The target was a YfiR family protein from an Acidobacteriota bacterium, possibly a single domain of it, and the binder was a nanobody of 123 residues.

Target sequence: MFTEDPRGFCLRTLLSRARFLALGLLLPTAAASGSVFAQDAPVPAEIQAVIFKKVFAYVRTLSTGTSPPVVILYDEASTKSMNEIRKAFEQVNIETIAVQEADLTNRIREGSVVYLATPRGSFRQVLQKNRTLSITGFPALVQRGEASIGLALQDSKPKIVVNLTALKAEGHEVASNLLQLAQVIQ

Starting design: QVQLVETGGGLVQAGGSLRLSCAASGSTFSIDGMGWFRQAPGKEREFVATIRWPNGSTYYADSVKGRFTISRDNGKNMVYLQMHSLKPEDTAIYYCAAEIISLGPNAPDYDYWGQGTQVTVSS

Predicted starting complex, target first:
Amino acid sequence: MFTEDPRGFCLRTLLSRARFLALGLLLPTAAASGSVFAQDAPVPAEIQAVIFKKVFAYVRTLSTGTSPPVVILYDEASTKSMNEIRKAFEQVNIETIAVQEADLTNRIREGSVVYLATPRGSFRQVLQKNRTLSITGFPALVQRGEASIGLALQDSKPKIVVNLTALKAEGHEVASNLLQLAQVIQ
Amino acid sequence: QVQLVETGGGLVQAGGSLRLSCAASGSTFSIDGMGWFRQAPGKEREFVATIRWPNGSTYYADSVKGRFTISRDNGKNMVYLQMHSLKPEDTAIYYCAAEIISLGPNAPDYDYWGQGTQVTVSS
Repeated sequence: MFTEDPRGFCLRTLLSRARFLALGLLLPTAAASGSVFAQDAPVPAEIQAVIFKKVFAYVRTLSTGTSPPVVILYDEASTKSMNEIRKAFEQVNIETIAVQEADLTNRIREGSVVYLATPRGSFRQVLQKNRTLSITGFPALVQRGEASIGLALQDSKPKIVVNLTALKAEGHEVASNLLQLAQVIQ
Repeated sequence: QVQLVETGGGLVQAGGSLRLSCAASGSTFSIDGMGWFRQAPGKEREFVATIRWPNGSTYYADSVKGRFTISRDNGKNMVYLQMHSLKPEDTAIYYCAAEIISLGPNAPDYDYWGQGTQVTVSS
């Protein structure tokens, strides 16, 4: 991997604002039960890590400079997904720690970034209390407000999904240009 | 992952032309744009040209406007840099770069880089 790119010249990009309808229109109507057993994340882990690394630069409330480790929250059934996303973050020079549900409260710190590697469970109160930035590869978690930022596929391309209510409840703000590019859930 | 391979570099006399090619492979479905950068010995890497996927827009550094043209192959993940009226100061290693999701108008975040191809312009 070469050094950081020089940011000398940028063109304004206009991204279409298209709604994400995961797995068709019926999925949103059954999201509560379906999201407990959601399929694999639609965006490959390697691509997720690249995109989330970019997203972090647009979260105004995260510290600049050296990033703290991303906490990967997983359960036994999502061990493979946890390993894949850890490897992907490592490839973009982001440190991670893997945490199971029972240890979450003891391992997170105020302002931690927490990646939800499991589509199961609800962690909103712990995440909000610690002012975390919750991220995930499961767009249904974002739609339900269990995570603040996630990734979906739209027209076979990655799409950033932001739940504004969840994000604000976690104490975070993002730059307006990120919101213009994202699918925004109020 | 995305891999980028540049070809077409070489030695050319001042006033001559070269065409550089960049082939992208791997997870190319996510590419939003590609561009060219160059680095001369002892200098920092500098922007040359970019082309965006969504609308086909191009942008060029002032130093190459009117002499260089960036283009992409018919729906393929190939990008070209046609260079005309080459000058000795164009001598550099030329790098292809690819961007996944552009997040801002002022900061293309090029996420993948090729190994580079040498262009040498003799006077």

All structures and binding outcomes here came from prediction, and none was measured experimentally. Residues are numbered sequentially along each chain, not by an antibody scheme.

The starting nanobody sat with CDR3 against a helical face of the target. Its I100 lay on the target's I47, V50 and I51, its I101 on I51 and I160, and its L103 on K54, Y58 and L181. The target's K54 also formed a salt bridge with binder D111 and hydrogen bonds with the backbone of I101 and D109. In CDR1, S27 touched target I47, F29 and S30 rested on P158, and the backbone bonded to K157. Framework Q1 hydrogen-bonded to target E46.

## Mutant 1: L103V, A107E

These two CDR3 edits were predicted to be harmless. The shorter valine lost contact with the target's K54 but kept Y58, L181 and a backbone hydrogen bond to N177, which suggested that a smaller branched side chain could serve here. Position 107 made no steady contact either way. The pose shifted, and the starting design remained the current lead.

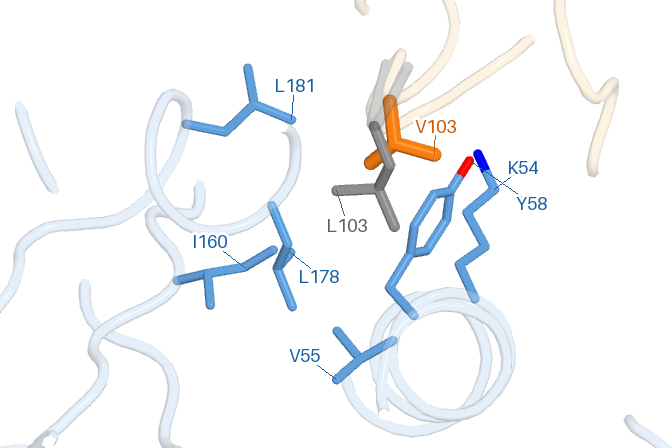
L103V near target K54, Y58 and L181, with the old side chain gray, the new one orange and target residues blue. Each close-up shows one of several predicted models, with close polar atoms joined by dashes; the text follows the consensus of the predictions, so the two can differ.

## Mutant 2: S30L, L103W

Computed binding went down with S30L and L103W. Serine had touched the target's P158, and leucine had fitted among K54, Y58 and L181. Tryptophan may have been too bulky for that space, but the model placed the mutant with too little confidence to tell, and both edits were dropped.

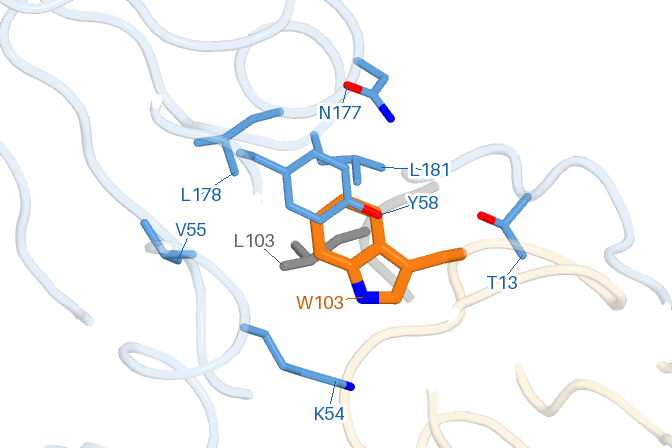
L103W laid onto the earlier pose, near target K54, Y58 and L181.

## Mutant 3: Y59T, L103A, D111I

The calculation strongly disfavored this trio and gave no reliable pose. Binder Y59, in CDR2, had made no steady contact. Alanine removed most of the hydrophobic side chain at 103, while isoleucine at 111 could not pair with the target's K54. Either loss could have explained the result.

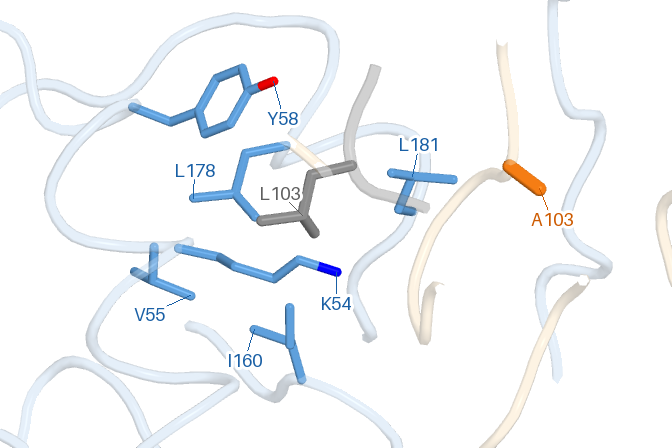
L103A laid onto the earlier pose, near target K54, Y58 and L181.

## Mutant 4: Y59I, P108Y, D109G

Computed binding stayed about level after these edits, which were not kept. Positions 59 and 108 had no steady contact before or after. G109 stopped packing against the target's K54 but retained the backbone hydrogen bond, which needs no side chain. The pose moved, and binder S27 left target I47.

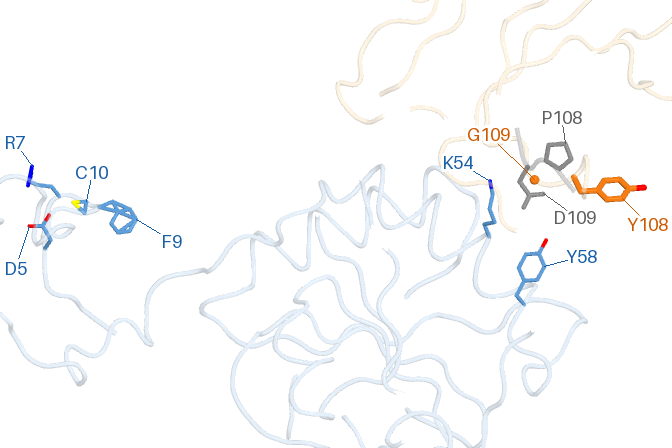
D109G and P108Y, with target residues including K54 and Y58.

## Mutant 5: S30N, I100G, D109T

This mutant was far less likely to bind, by the model, and its placement was uncertain. Glycine stripped away the side chain covering the target's I47, V50 and I51. That seemed the likeliest cause, although the edits at 30 and 109 also altered contacts, with target P158 and K54 respectively.

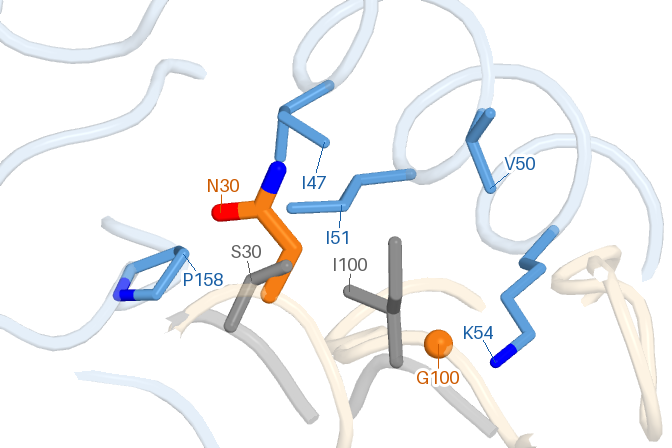
S30N and I100G laid onto the earlier pose, near target I47, V50, I51 and P158.

## Mutant 6: F29M, I31E, Y110S

Together these edits were predicted to weaken binding. Methionine kept the target's P158 and traded P44 for I47, but positions 29 and 31 both lost their backbone bonds to K157. Position 110 had no steady contact in either form. As the pose shifted, binder Q1, S27 and S30 also lost their contacts, so a loosened CDR1 was a plausible explanation.

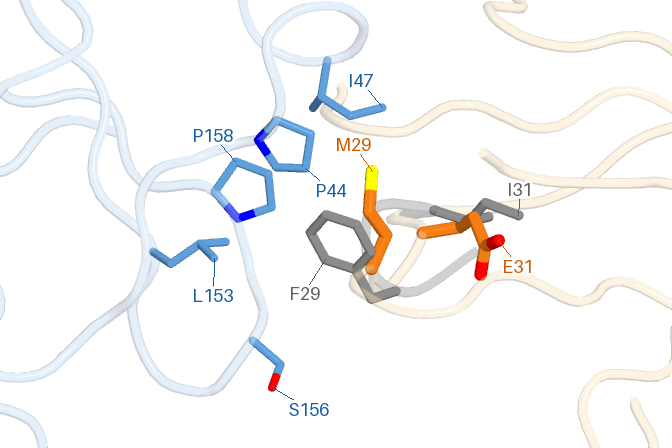
F29M and I31E, with target P44, I47 and P158.

## Mutant 7: L103I, P105L, P108I

The calculation neither favored nor disfavored this combination, and the current lead stood. Isoleucine at 103 covered the same target residues as leucine, without the backbone bond to N177. L105 made no steady contact, and I108 only grazed target K54 and A57. In the shifted pose, binder D109 gained a hydrogen bond to target Y58 while S27 slipped off I47.

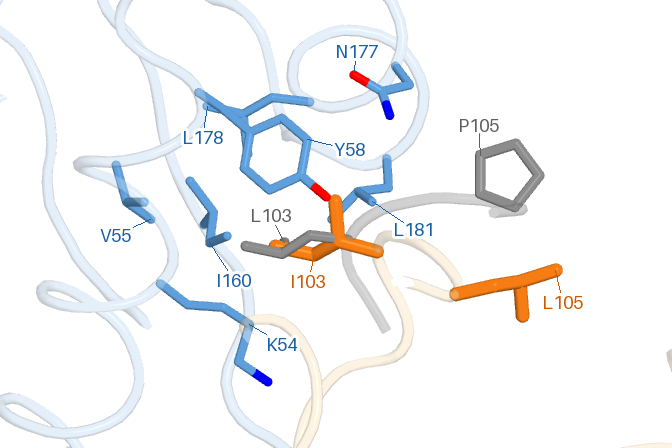
L103I and P105L, with target K54, Y58, N177 and L181.

## Mutant 8: L103P, N106G

This pair was predicted to be harmful and yielded no dependable pose. Binder N106 had made no steady contact. Proline constrains the backbone and cannot reach as far as leucine, so it may have spoiled the fit against the target's Y58 and L181, though the glycine could also have unsettled the loop.

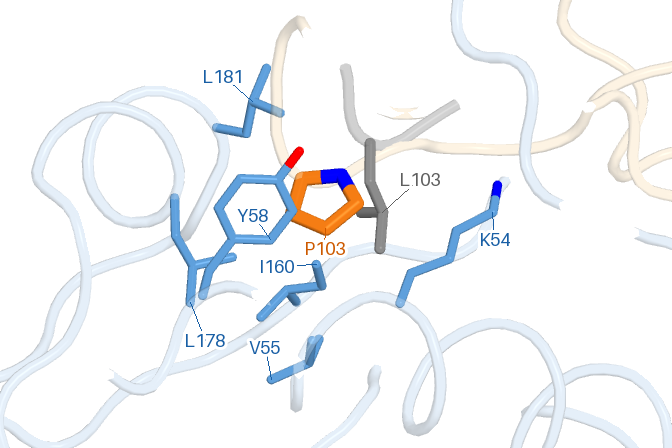
L103P near target K54, Y58 and L181.

## Mutant 9: E99D, I100Q, S102A

Computed binding fell sharply with these CDR3 edits, and the pose became uncertain. Binder E99 and S102 had only brushed target K54 and L181, respectively. Glutamine put a polar amide where isoleucine had covered I47, V50 and I51. As in mutant 5, this suggested a need for a hydrophobic residue at 100, without isolating it.

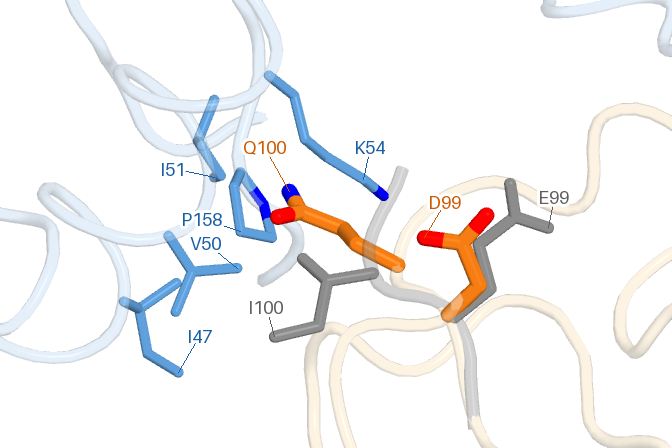
I100Q and E99D laid onto the earlier pose, near target I47, V50, I51 and K54.

## Mutant 10: A107P, Y110W

Predicted binding was essentially unchanged by A107P and Y110W. The pose shifted, but proline only skimmed the target's Y58, and tryptophan, like tyrosine, found no steady partner. Neither edit was carried forward.

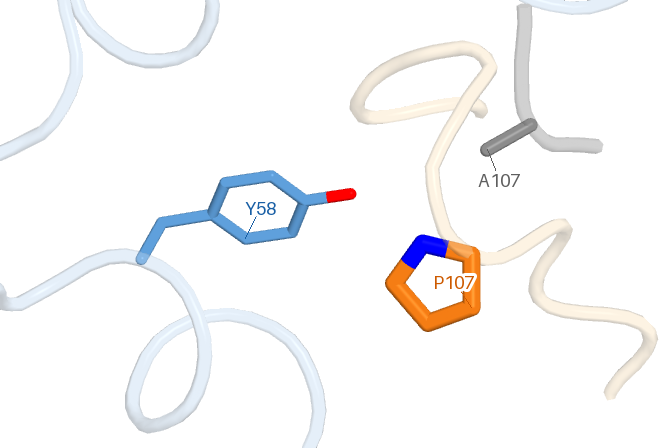
A107P near target Y58, with the old binder laid onto the new pose.

## Mutant 11: I31L, L103I

The calculation favored this pair, and the mutant became the current lead. In a shifted pose, I103 kept the target's K54, Y58 and L181 and added V55, I160 and L178, giving up the backbone bond to N177. L31 only lightly touched K157, where isoleucine had made a backbone bond.

Elsewhere, binder E99 gained a salt bridge to target K54, G104 a backbone bond to Y58, and F29 a contact with L153, while S27 and S30 lost their packing. Fuller hydrophobic burial probably contributed, but L103I had also appeared in mutant 7 without a gain, so it could not take sole credit.

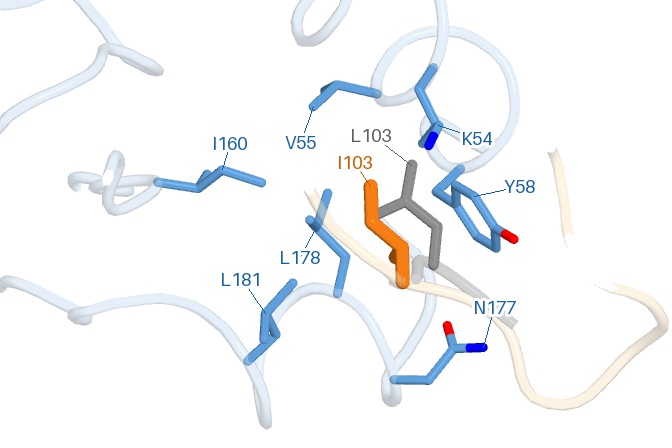
L103I among target V55, Y58, I160, L178 and L181, with the old binder laid onto the new pose.

## Mutant 12: D32Y, G104Y

These two tyrosines were predicted to weaken binding greatly, and the current lead was retained. Binder D32, in CDR1, had formed a salt bridge with target K157, which tyrosine could not replace. A rigid ring at 104 may also have disturbed the backbone bond to Y58. No trustworthy pose emerged to separate these explanations.

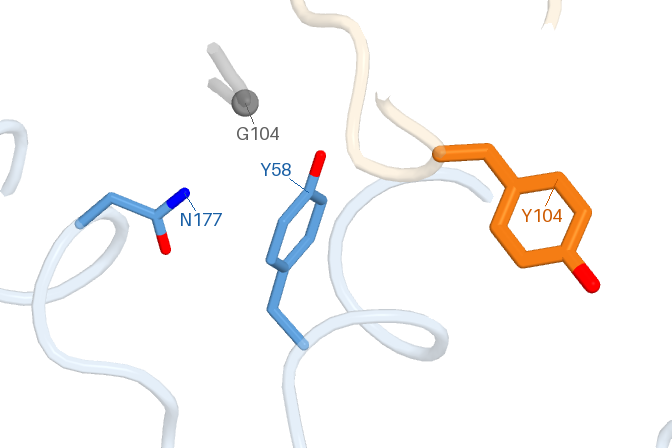
G104Y laid onto the earlier pose, near target Y58 and N177.

## Mutant 13: I100L, G104R

Computed binding went up with I100L and G104R, making this mutant the current lead. Leucine preserved the hydrophobic contact with the target's I47 and I51. Arginine replaced glycine's backbone bond with packing against Y58 and N177, for which its long, flexible chain seemed suited. The pose shifted and binder I103 also reached N177. The added contact may have explained the gain, but neither edit was tested alone.

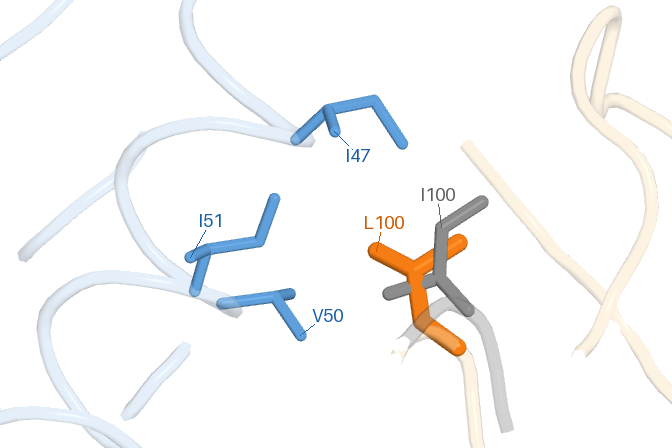
I100L against target I47, V50 and I51.

## Mutant 14: S30Y, M34V, P54K

This set was predicted to strengthen binding and was adopted as the current lead. Serine at 30 had hydrogen-bonded to target K157, whereas tyrosine spread its ring over P44, I47 and P158. Binder F29 gave up P44, I47 and L153 and gained a backbone bond to K157.

In CDR2, the binder's new K54 formed a salt bridge with target D155, while position 34 remained without steady contact. Binder R104 and D109 gained hydrogen bonds to target Y58. Both the aromatic packing and the new charge pair were plausible contributors.

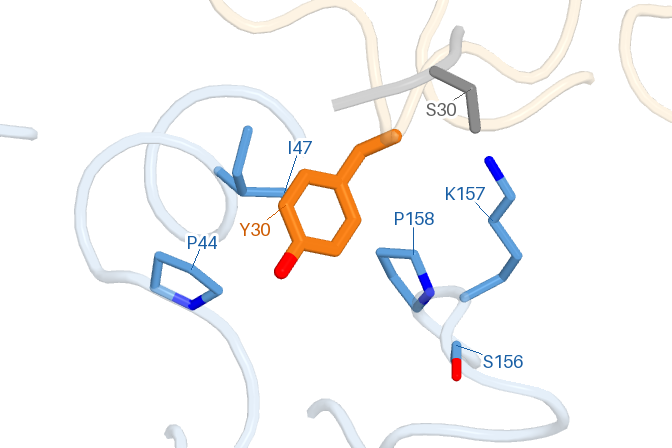
S30Y near target P44, I47 and P158, with the old binder laid onto the new pose.

## Mutant 15: Y30S, D111G

The model rated this mutant much less likely to bind and could not place it confidently. Serine removed the ring from the target's P44, I47 and P158, and glycine removed both the V50 contact and a salt bridge to target K54. Earlier leads had managed with serine at 30, which cast suspicion on D111G, although the effects were not separated.

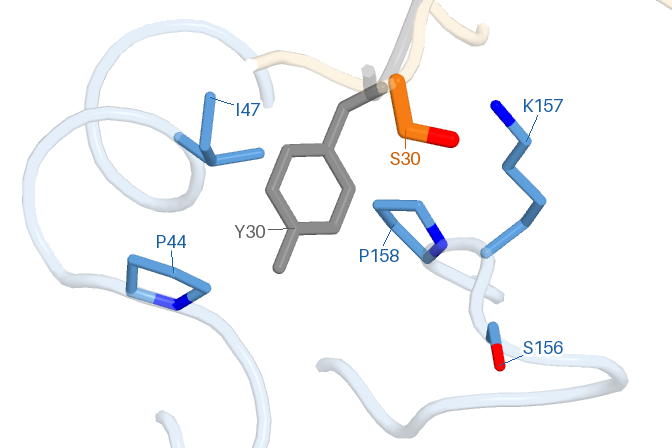
Y30S laid onto the earlier pose, near target P44, I47 and P158.

## The final design

Mutant 14 was the best overall, carrying S30Y, I31L, M34V, P54K, I100L, L103I and G104R. Its predicted binding was far stronger than the starting design's, and its interface was modelled with confidence.

Final design: QVQLVETGGGLVQAGGSLRLSCAASGSTFYLDGVGWFRQAPGKEREFVATIRWKNGSTYYADSVKGRFTISRDNGKNMVYLQMHSLKPEDTAIYYCAAELISIRPNAPDYDYWGQGTQVTVSS

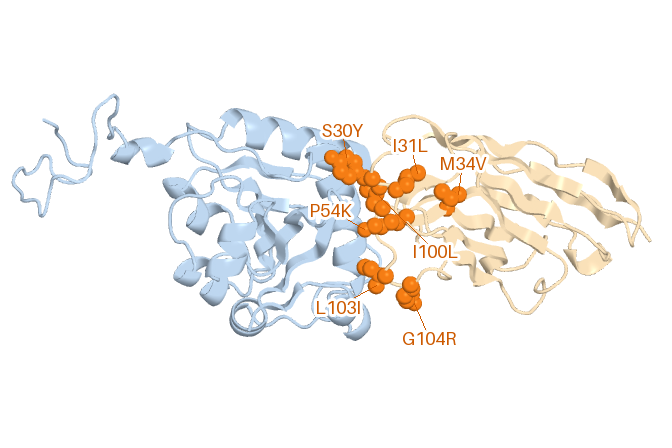
The final complex, with the target pale blue, the binder pale orange and side chains that differ from the start as orange spheres.

## What the target wants

The predictions favored branched hydrophobic side chains in CDR3: leucine or isoleucine at 100 over the target's I47, V50 and I51, isoleucine at 101 against I51, I160 and L181, and isoleucine at 103 among Y58, L178 and L181. Around this core, the favored design paired binder E99 and D111 with target K54, and hydrogen-bonded R104 and D109 to Y58. It also placed an aromatic residue at 30 over target P44, I47 and P158, bonded the CDR1 backbone to K157, and set a lysine at binder position 54 opposite target D155.

The predictions disfavored mutants with glycine or glutamine at 100, alanine, proline or tryptophan at 103, tyrosines at 32 and 104, an uncharged residue at 111, or CDR1 edits that lost the backbone bonds to target K157. Each of these came with other edits, so they are cautions rather than isolated effects. Edits at binder positions 105 to 110 added little contact and brought no predicted gain.